# Fitting an antibody to a helical face of an antidote protein

The surface this antibody Fv covered was mostly helical, a nonpolar patch among charged side chains, with loops at its edges. It belonged to a putative addiction module antidote protein from Pseudomonadota.

Target sequence: MTLYARMEEAPDDAAFIAAALGDIARARGMSQLARDTGLGRESLYKALSGEGNPSFGTILKVIHALGLKLTATPAGPS

Starting design: VH: QVQLVQSGAEVKKPGASVKVSCKASGYKFAVSIIHWVRQAPGQGLEWMGYIKPLRGETKYNEKFKGKATMTSDTSASTAYMELSSLRSDDTAVYYCARSIMVSYRLDYWGQGTTVTVSS VL: DIVMTQSPSTLSASVGDRVTITCKASQSIEDFLAWYQQKPGKAPKLLISDADFLRSGVPSRFSGSGSGTEFTLTISSLQPDDFATYFCQQLYDGSWTFGQGTKLEIK

Structure prediction before any mutation:
């Protein structure tokens, strides 16, 4: 399941989206991500655990360090 | 203070089923992971599987597929593991343990539930 | 599944000794390794995560090292409280495999 598909599955569930981003981060290398973001490895785990309450700036650092970019599309009529 | 409290010891006959509970407190139950670990008498630790309570996602060690069923009740902050068709070699201590998402290290453990299967 | 092999299976040592326990993975697990201590009749306790990260409340005489396939747990000066069984666990892939354990006994 891609990151996009996971985000579409529960778009309003911050914990689910953080955990999905965490799965990608783990696959790409947590030690390198910690170096690239300047975050401690334990701080990174907490931010991506779904239990933490990370700042948007922190999440954006992670997204950029993973080689991803954040985009938005208009929500359709329900 | 994170705490996992398991149900009490069980004595069962071959062919029966058992359901072990694991009640969590002191953290956000829904957004973490509950793992189950088996330890047969005098033996090492064996990972059985986990449940992610948020959406009920489970992953099983292939050895225990069909033997173990893992469920959770988020409103009660409780995870369950049911073992079916018990045999004498299912005699063991069964632990629940918590990890946060992403890291999977088992940072808090329940006290263990002894399941004894004898005729 | 990734097989984790611990050595030795049993280690006899005296208080004050420096002891080393080894864990070998059947393939590279990078640094995704945890160490646990278990005393008789009790649940395991997490000591070290990510091969070398000492968990809060664990005495500093414990240390871990290694990456790839070979890892060590070292106790720099053995204390009476340290006689226990030690397990490694790989956290690299979804098999989450434990080593078979190392029992540390008083000589």
């Amino acid at each position: 399941m891609t990151l996009y598909a996971r985000m579409e599955e529960a778009p309003d569930d911050a914990a689910f989206i953080a955990a999905a981003l965490g799965d990608i981060a783990r696959a790409r290398g947590m030690s390198q991500l910690a170096r690239d973001t300047g975050l401690g490895r334990e701080s990174l785990y907490k931010a991506l655990s779904g239990e933490g309450n990370p700042s948007f700036g922190t999440i954006l650092k992670v997204i950029h360090a993973l080689g991803l970019k954040l985009t938005a599309t208009p929500a359709g009529p329900s | 203070q994170v705490q996992l409290v398991q149900s009490g010891a069980e004595v069962k006959k071959p062919g029966a089923s058992v359901k072990v509970s694991c009640k969590a407190s002191g953290y956000k139950f829904a957004v973490s992971i509950i793992h189950w670990v088996r330890q047969a008498p005098g033996q090492g630790l064996e990972w059985m599987g986990y449940i992610k309570p948020l959406r009920g996602e489970t992953k099983y060690n292939e050895k225990f597929k069909g033997k173990a069923t893992m469920t959770s009740d988020t409103s009660a902050s409780t995870a369950y593991m049911e073992l079916s068709s018990l045999r004498s070699d299912d005699t063991a201590v069964y632990y629940c343990a918590r990890s946060i998402m992403v890291s999977y290290r088992l940072d808090y453990w329940g006290q263990g539930t002894t399941v004894t299967v004898s005729s | 599944d990734i097989v984790m092999t611990q050595s030795p299976s049993t280690l006899s040592a005296s208080v004050g000794d420096r002891v080393t326990i080894t864990c070998k993975a059947s393939q590279s697990i990078e640094d995704f390794l945890a160490w646990y201590q278990q005393k008789p009749g009790k649940a395991p306790k997490l000591l070290i995560s990510d091969a070398d990260f000492l968990r809060s409340g664990v005495p500093s005489r414990f240390s871990g090292s290694g990456s790839g396939t070979e890892f060590t747990l070292t106790i720099s000066s053995l204390q009476p409280d340290d006689f226990a069984t030690y397990f490694c666990q790989q956290l690299y892939d979804g098999s989450w495999t434990f080593g078979q354990g190392t029992k540390l006994e008083i000589k």

All structures and binding outcomes here were predictions, with no experimental measurements behind them. Binder residues are marked HC (heavy chain) or LC (light chain), and unmarked residues are the target's. Numbering runs sequentially along each chain.

## The heavy chain beside Asp23 and Glu51

Carrying HC K52H, the binder formed a weaker predicted interaction than the starting design, the first running best. In CDR-H2, HC Lys52 had grazed Asp23, whereas histidine made no lasting contact. A shorter, mostly neutral side chain may have been a poorer neighbor for that acid.

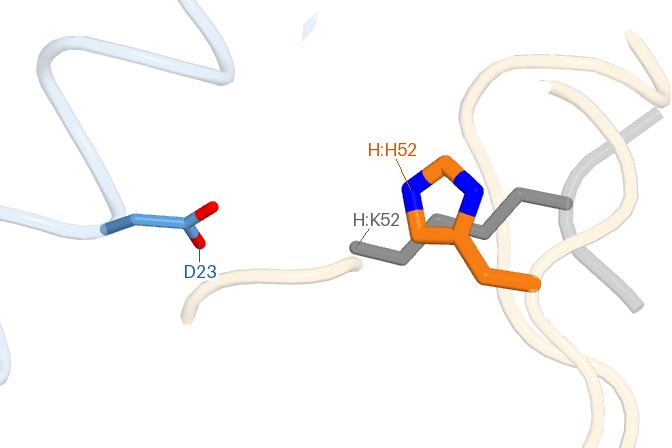
HC K52H beside Asp23, with the old side chain gray, the new one orange and the target blue. Throughout, dashed lines are the polar contacts of just the one model drawn; the description keeps to bonds found in a majority of the models.

What HC Y27N and HC Y104Q together produced was far weaker predicted binding. HC Tyr27 in CDR-H1 had brushed Glu51, and HC Tyr104 in CDR-H3 had rested against Arg26. With both rings replaced by amides, the binder could not be placed reliably, and neither mutation could be blamed alone.

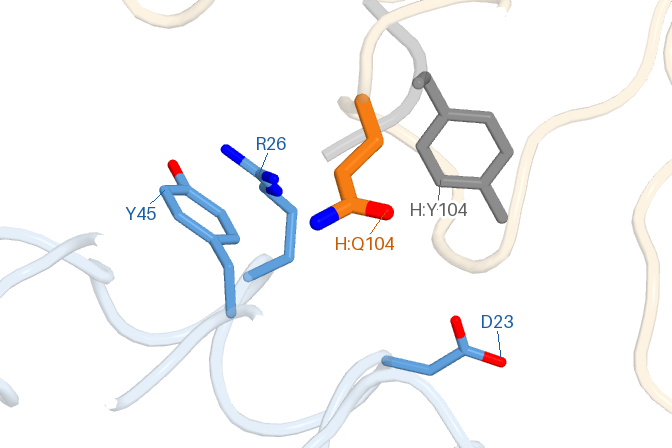
HC Y104Q with Asp23, Arg26 and Tyr45.

The model suggested that HC S32F left affinity higher than before. The CDR-H1 serine had no steady partner, but phenylalanine reached Glu51, plausibly covering the nonpolar stem of its side chain. Nearby contacts shifted too, with HC Lys28 gaining a salt bridge to Asp13. This design became the running best.

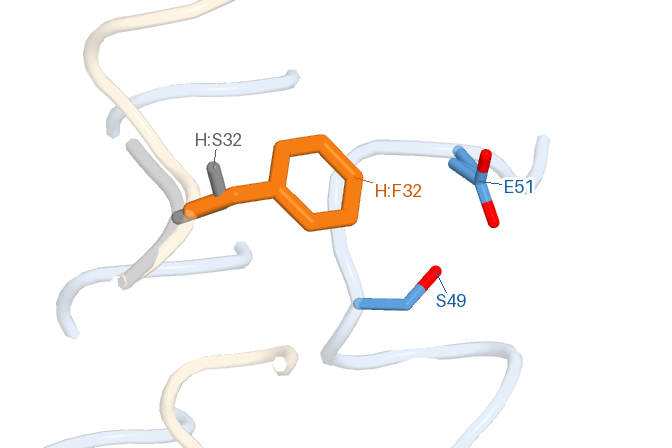
HC S32F with Ser49 and Glu51, the old binder laid onto the new pose.

The HC R98A variant showed a large loss of predicted affinity. HC Arg98, at the base of CDR-H3, had formed a salt bridge with Glu51. Alanine offered neither charge nor reach, and no dependable binding arrangement emerged.

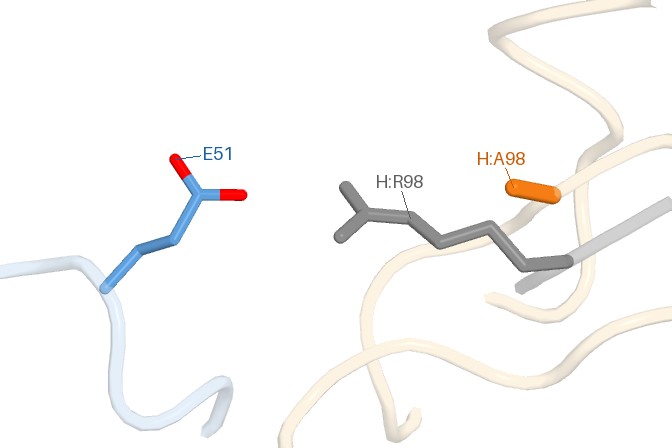
HC R98A with Glu51.

## Around Arg26 and the base of CDR-H3

LC L91W probably left the binder holding the target less tightly, according to the prediction. The CDR-L3 leucine had only skimmed Arg26, while tryptophan lay against it and made a backbone hydrogen bond. However, LC Trp96 lost its own contact with Arg26, so the added bulk may have displaced a neighbor.

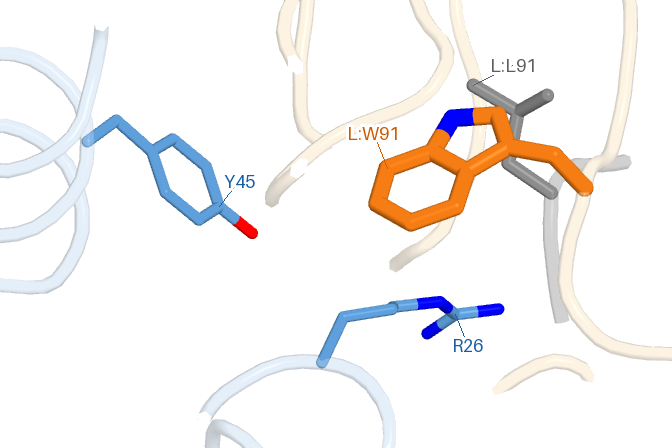
LC L91W with Arg26 and Tyr45.

Carrying HC M101V, the binder was predicted to bind worse than the running best. The CDR-H3 methionine had lain across Ala19 and Asp23, and valine kept both and added Gly22. Elsewhere, HC Glu57 lost a salt bridge to Arg6 and LC Trp96 left Arg26, suggesting that the branched residue seated the binder differently.

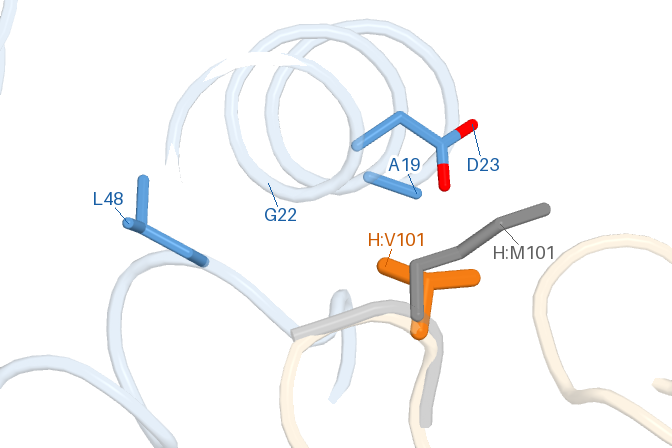
HC M101V with Ala19, Gly22, Asp23 and Leu48.

With HC R98N, the modelled interaction was far weaker than that of the running best. Short, neutral asparagine could not reproduce the salt bridge to Glu51, and the complex became uncertain, as it had with alanine. Polarity alone was apparently not enough.

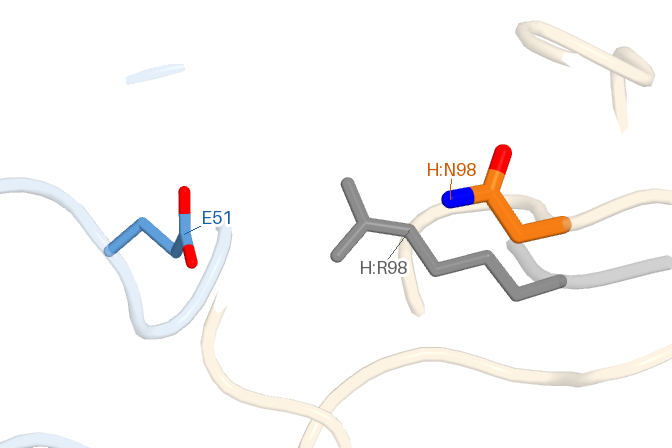
HC R98N with Glu51.

HC F32V produced weaker computed binding. Like the original serine, valine lacked the ring's steady contact with Glu51, and LC Trp96 also came away from Arg26. The position seemed to reward reach more than simple hydrophobicity.

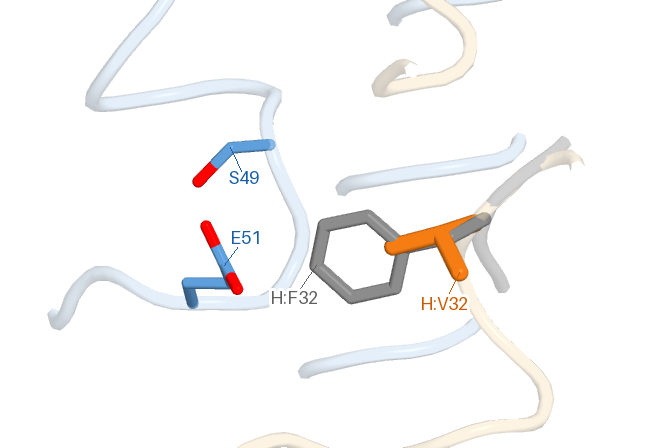
HC F32V with Ser49 and Glu51.

The model suggested that HC K52R with HC Y104W left affinity far lower than before. In the running best, HC Lys52 paired with Asp23 close to the like-charged Arg6, and HC Tyr104 lay against Arg26. Both replacements kept the chemical class but added bulk, which may have crowded either site. No trustworthy structure was available to settle this.

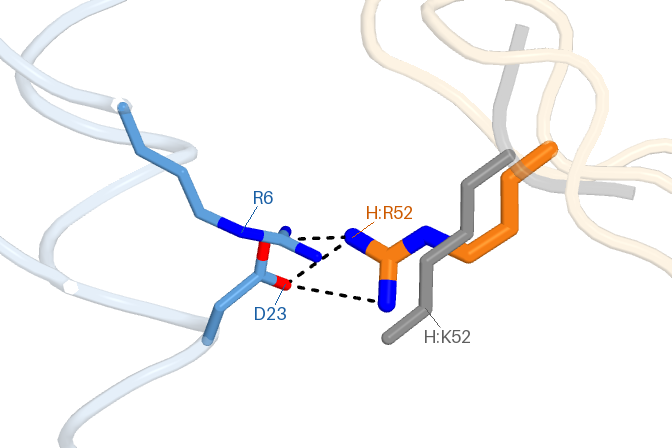
HC K52R with Arg6 and Asp23.

## CDR-H3 against Tyr45 and its neighbors

The design combining HC V102H and LC S49K showed a steep drop in predicted affinity. HC Val102 had nestled among Gly22, Met30, Tyr45 and Leu48, while the framework residue LC Ser49 just reached Glu42. Histidine may have been too large and polar for that pocket, but the paired mutations and an uncertain complex left the cause open.

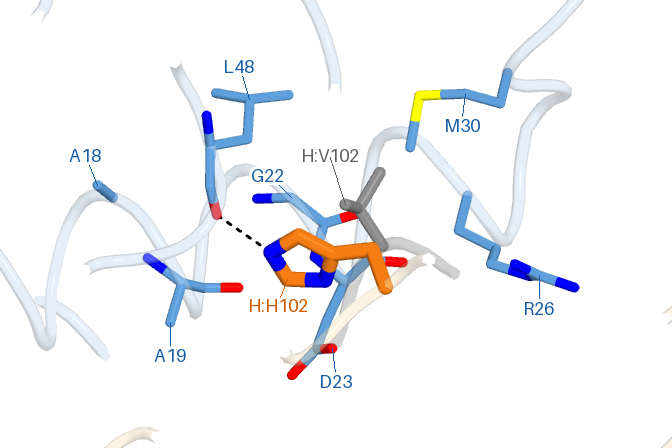
HC V102H with Ala19, Gly22, Arg26, Met30 and Leu48 among the residues drawn.

By the prediction, HC R105K probably left the binder attached much less tightly. The CDR-H3 arginine had both bridged to Glu42 and leaned on Tyr45. Lysine scarcely met either, and HC Tyr104 and LC Trp96 lost their packing against Arg26. Since the charge was unchanged, arginine's broad, flat guanidinium group seemed to matter.

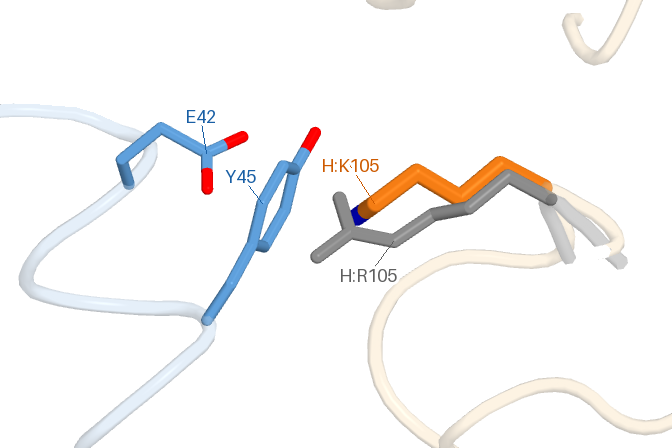
HC R105K with Glu42 and Tyr45.

Carrying HC Y104G, the binder was expected to bind far worse than the running best. Glycine removed the ring that had covered Arg26, and no convincing complex remained. This single mutation implicated the tyrosine directly, although added loop flexibility may also have contributed.

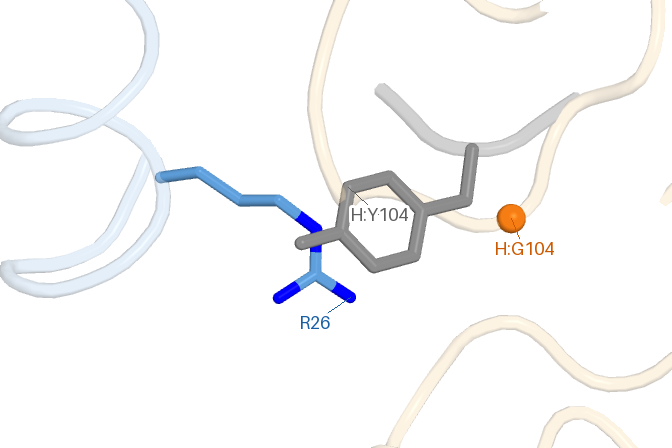
HC Y104G with Arg26, the variant laid onto the earlier design's pose.

## CDR-L3 at Arg26, CDR-H2 at Glu9

With LC G94D and LC W96L, the binder formed a stronger predicted interaction than the running best. LC Gly94 had no stable contact, whereas aspartate made a salt bridge to Arg26. Leucine gave up most of the tryptophan's contact with that arginine, and LC Phe32 gained one with Met30. The new charge pair was a plausible cause, though neither mutation was tested alone. Both were carried forward.

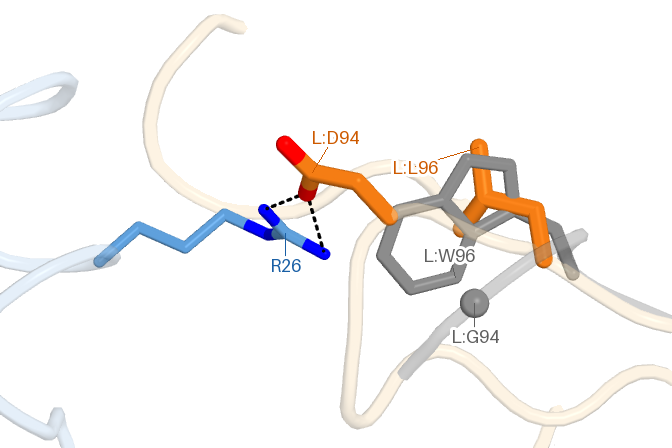
LC G94D and LC W96L with Arg26.

What HC R55Y and LC D93Q produced was tighter predicted binding. HC Arg55 had touched Met1 and formed a salt bridge with Glu9, while tyrosine instead laid its broad ring against Arg6 and Glu9. In CDR-L3, a glancing contact with Arg26 became a backbone hydrogen bond from LC Gln93. Either change could have helped, and both joined the running best.

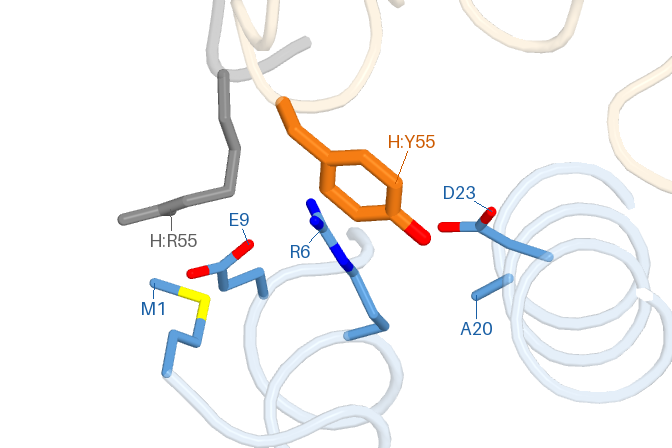
HC R55Y with Met1, Arg6, Glu9, Ala20 and Asp23.

The model suggested that HC L54W with LC F53I left affinity about where it was. In CDR-H2, tryptophan kept leucine's contact with Phe16 and added Glu9, Ala10 and Pro11. In CDR-L2, isoleucine largely lost phenylalanine's contact with Glu42. The effects may have cancelled, or both been small, and neither mutation was kept.

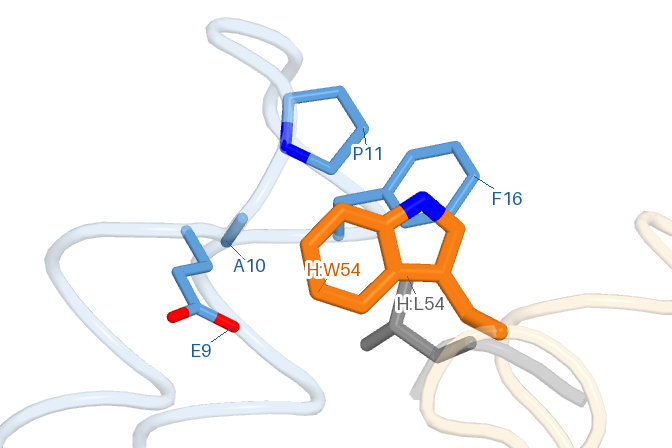
HC L54W with Glu9, Ala10, Pro11 and Phe16.

## The Met30 pocket and its charged rim

The variant with HC Y104T and LC F32D showed a loss of predicted affinity. Threonine still touched Arg26 and added a hydrogen bond to it. In CDR-L1, aspartate exchanged phenylalanine's packing against Met30 and Arg41 for a salt bridge to Arg41. The new polar contacts apparently did not repay the loss of both rings.

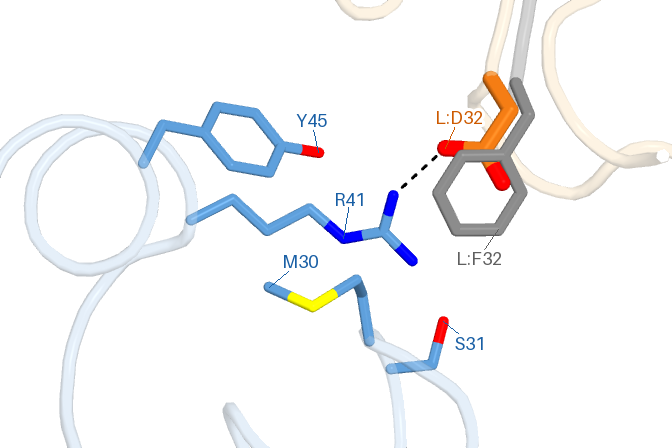
LC F32D with Met30, Ser31, Arg41 and Tyr45.

HC V102E probably loosened binding greatly, as computed. Valine had occupied the pocket lined by Gly22, Met30, Tyr45 and Leu48, and with glutamate the binder found no reliable placement. Burying a charge in such nonpolar surroundings was likely costly.

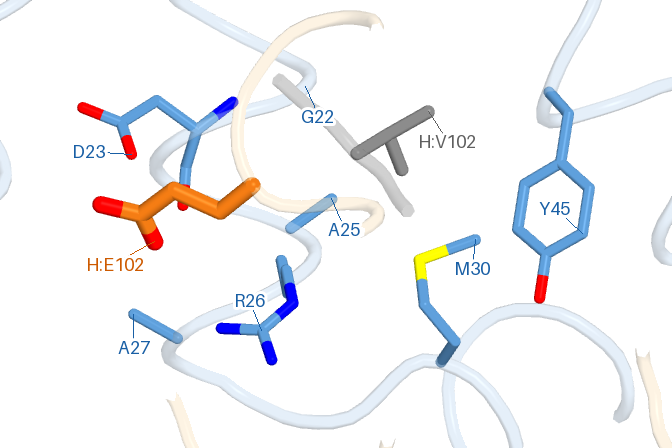
HC V102E near Gly22, Arg26, Met30 and Tyr45, the variant laid onto the earlier design's pose.

Carrying LC F53K and LC D94E, the binder was predicted to bind much like the running best. Glutamate preserved aspartate's salt bridge to Arg26. Lysine, despite its complementary charge, hardly engaged Glu42, where the phenylalanine had rested. The running best stayed unchanged.

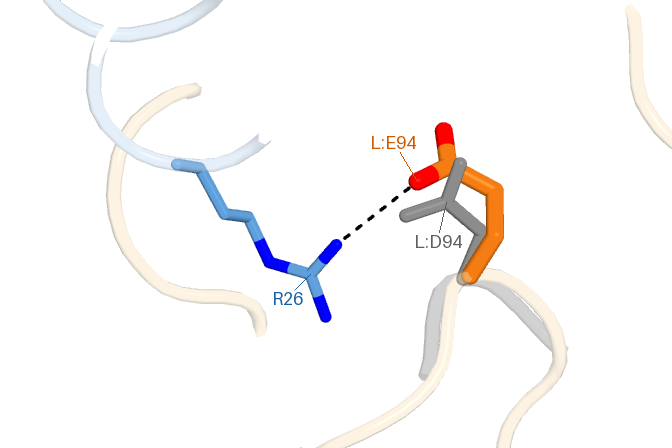
LC D94E with Arg26.

## The whole interface

The best design combined HC S32F and R55Y with LC D93Q, G94D and W96L, and was predicted to bind far better than the start.

Final design: VH: QVQLVQSGAEVKKPGASVKVSCKASGYKFAVFIIHWVRQAPGQGLEWMGYIKPLYGETKYNEKFKGKATMTSDTSASTAYMELSSLRSDDTAVYYCARSIMVSYRLDYWGQGTTVTVSS VL: DIVMTQSPSTLSASVGDRVTITCKASQSIEDFLAWYQQKPGKAPKLLISDADFLRSGVPSRFSGSGSGTEFTLTISSLQPDDFATYFCQQLYQDSLTFGQGTKLEIK

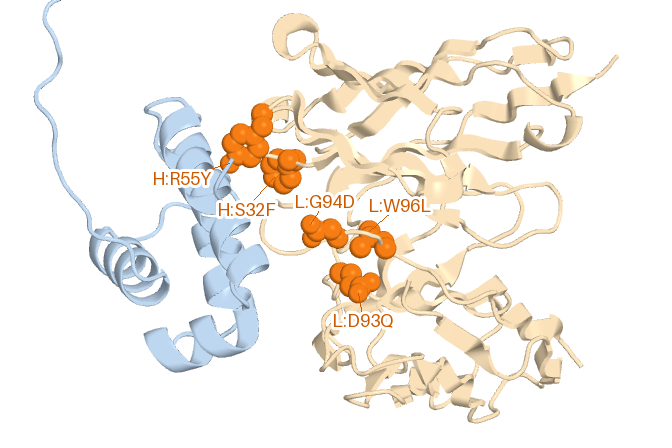
The final complex, with the target pale blue, the binder pale orange and side chains that differ from the start as orange spheres.

The predictions favored an interface anchored by CDR-H3: HC Arg98 facing Glu51, HC Arg105 spanning Glu42 and Tyr45, compact nonpolar HC Val102 in the pocket, and HC Tyr104 against Arg26. Around this core, they preferred a ring at HC position 32, methionine over valine at HC 101, and lysine over histidine at HC 52. Paired mutations gave more tentative support to an acid at LC 94 and tyrosine at HC 55.

They disfavored replacing either anchoring arginine, putting charge into the pocket, removing the tyrosine beside Arg26, or enlarging LC Leu91 to tryptophan. Added contacts alone did not ensure better predicted binding: this target appeared to want side chains with the appropriate reach, shape and charge together.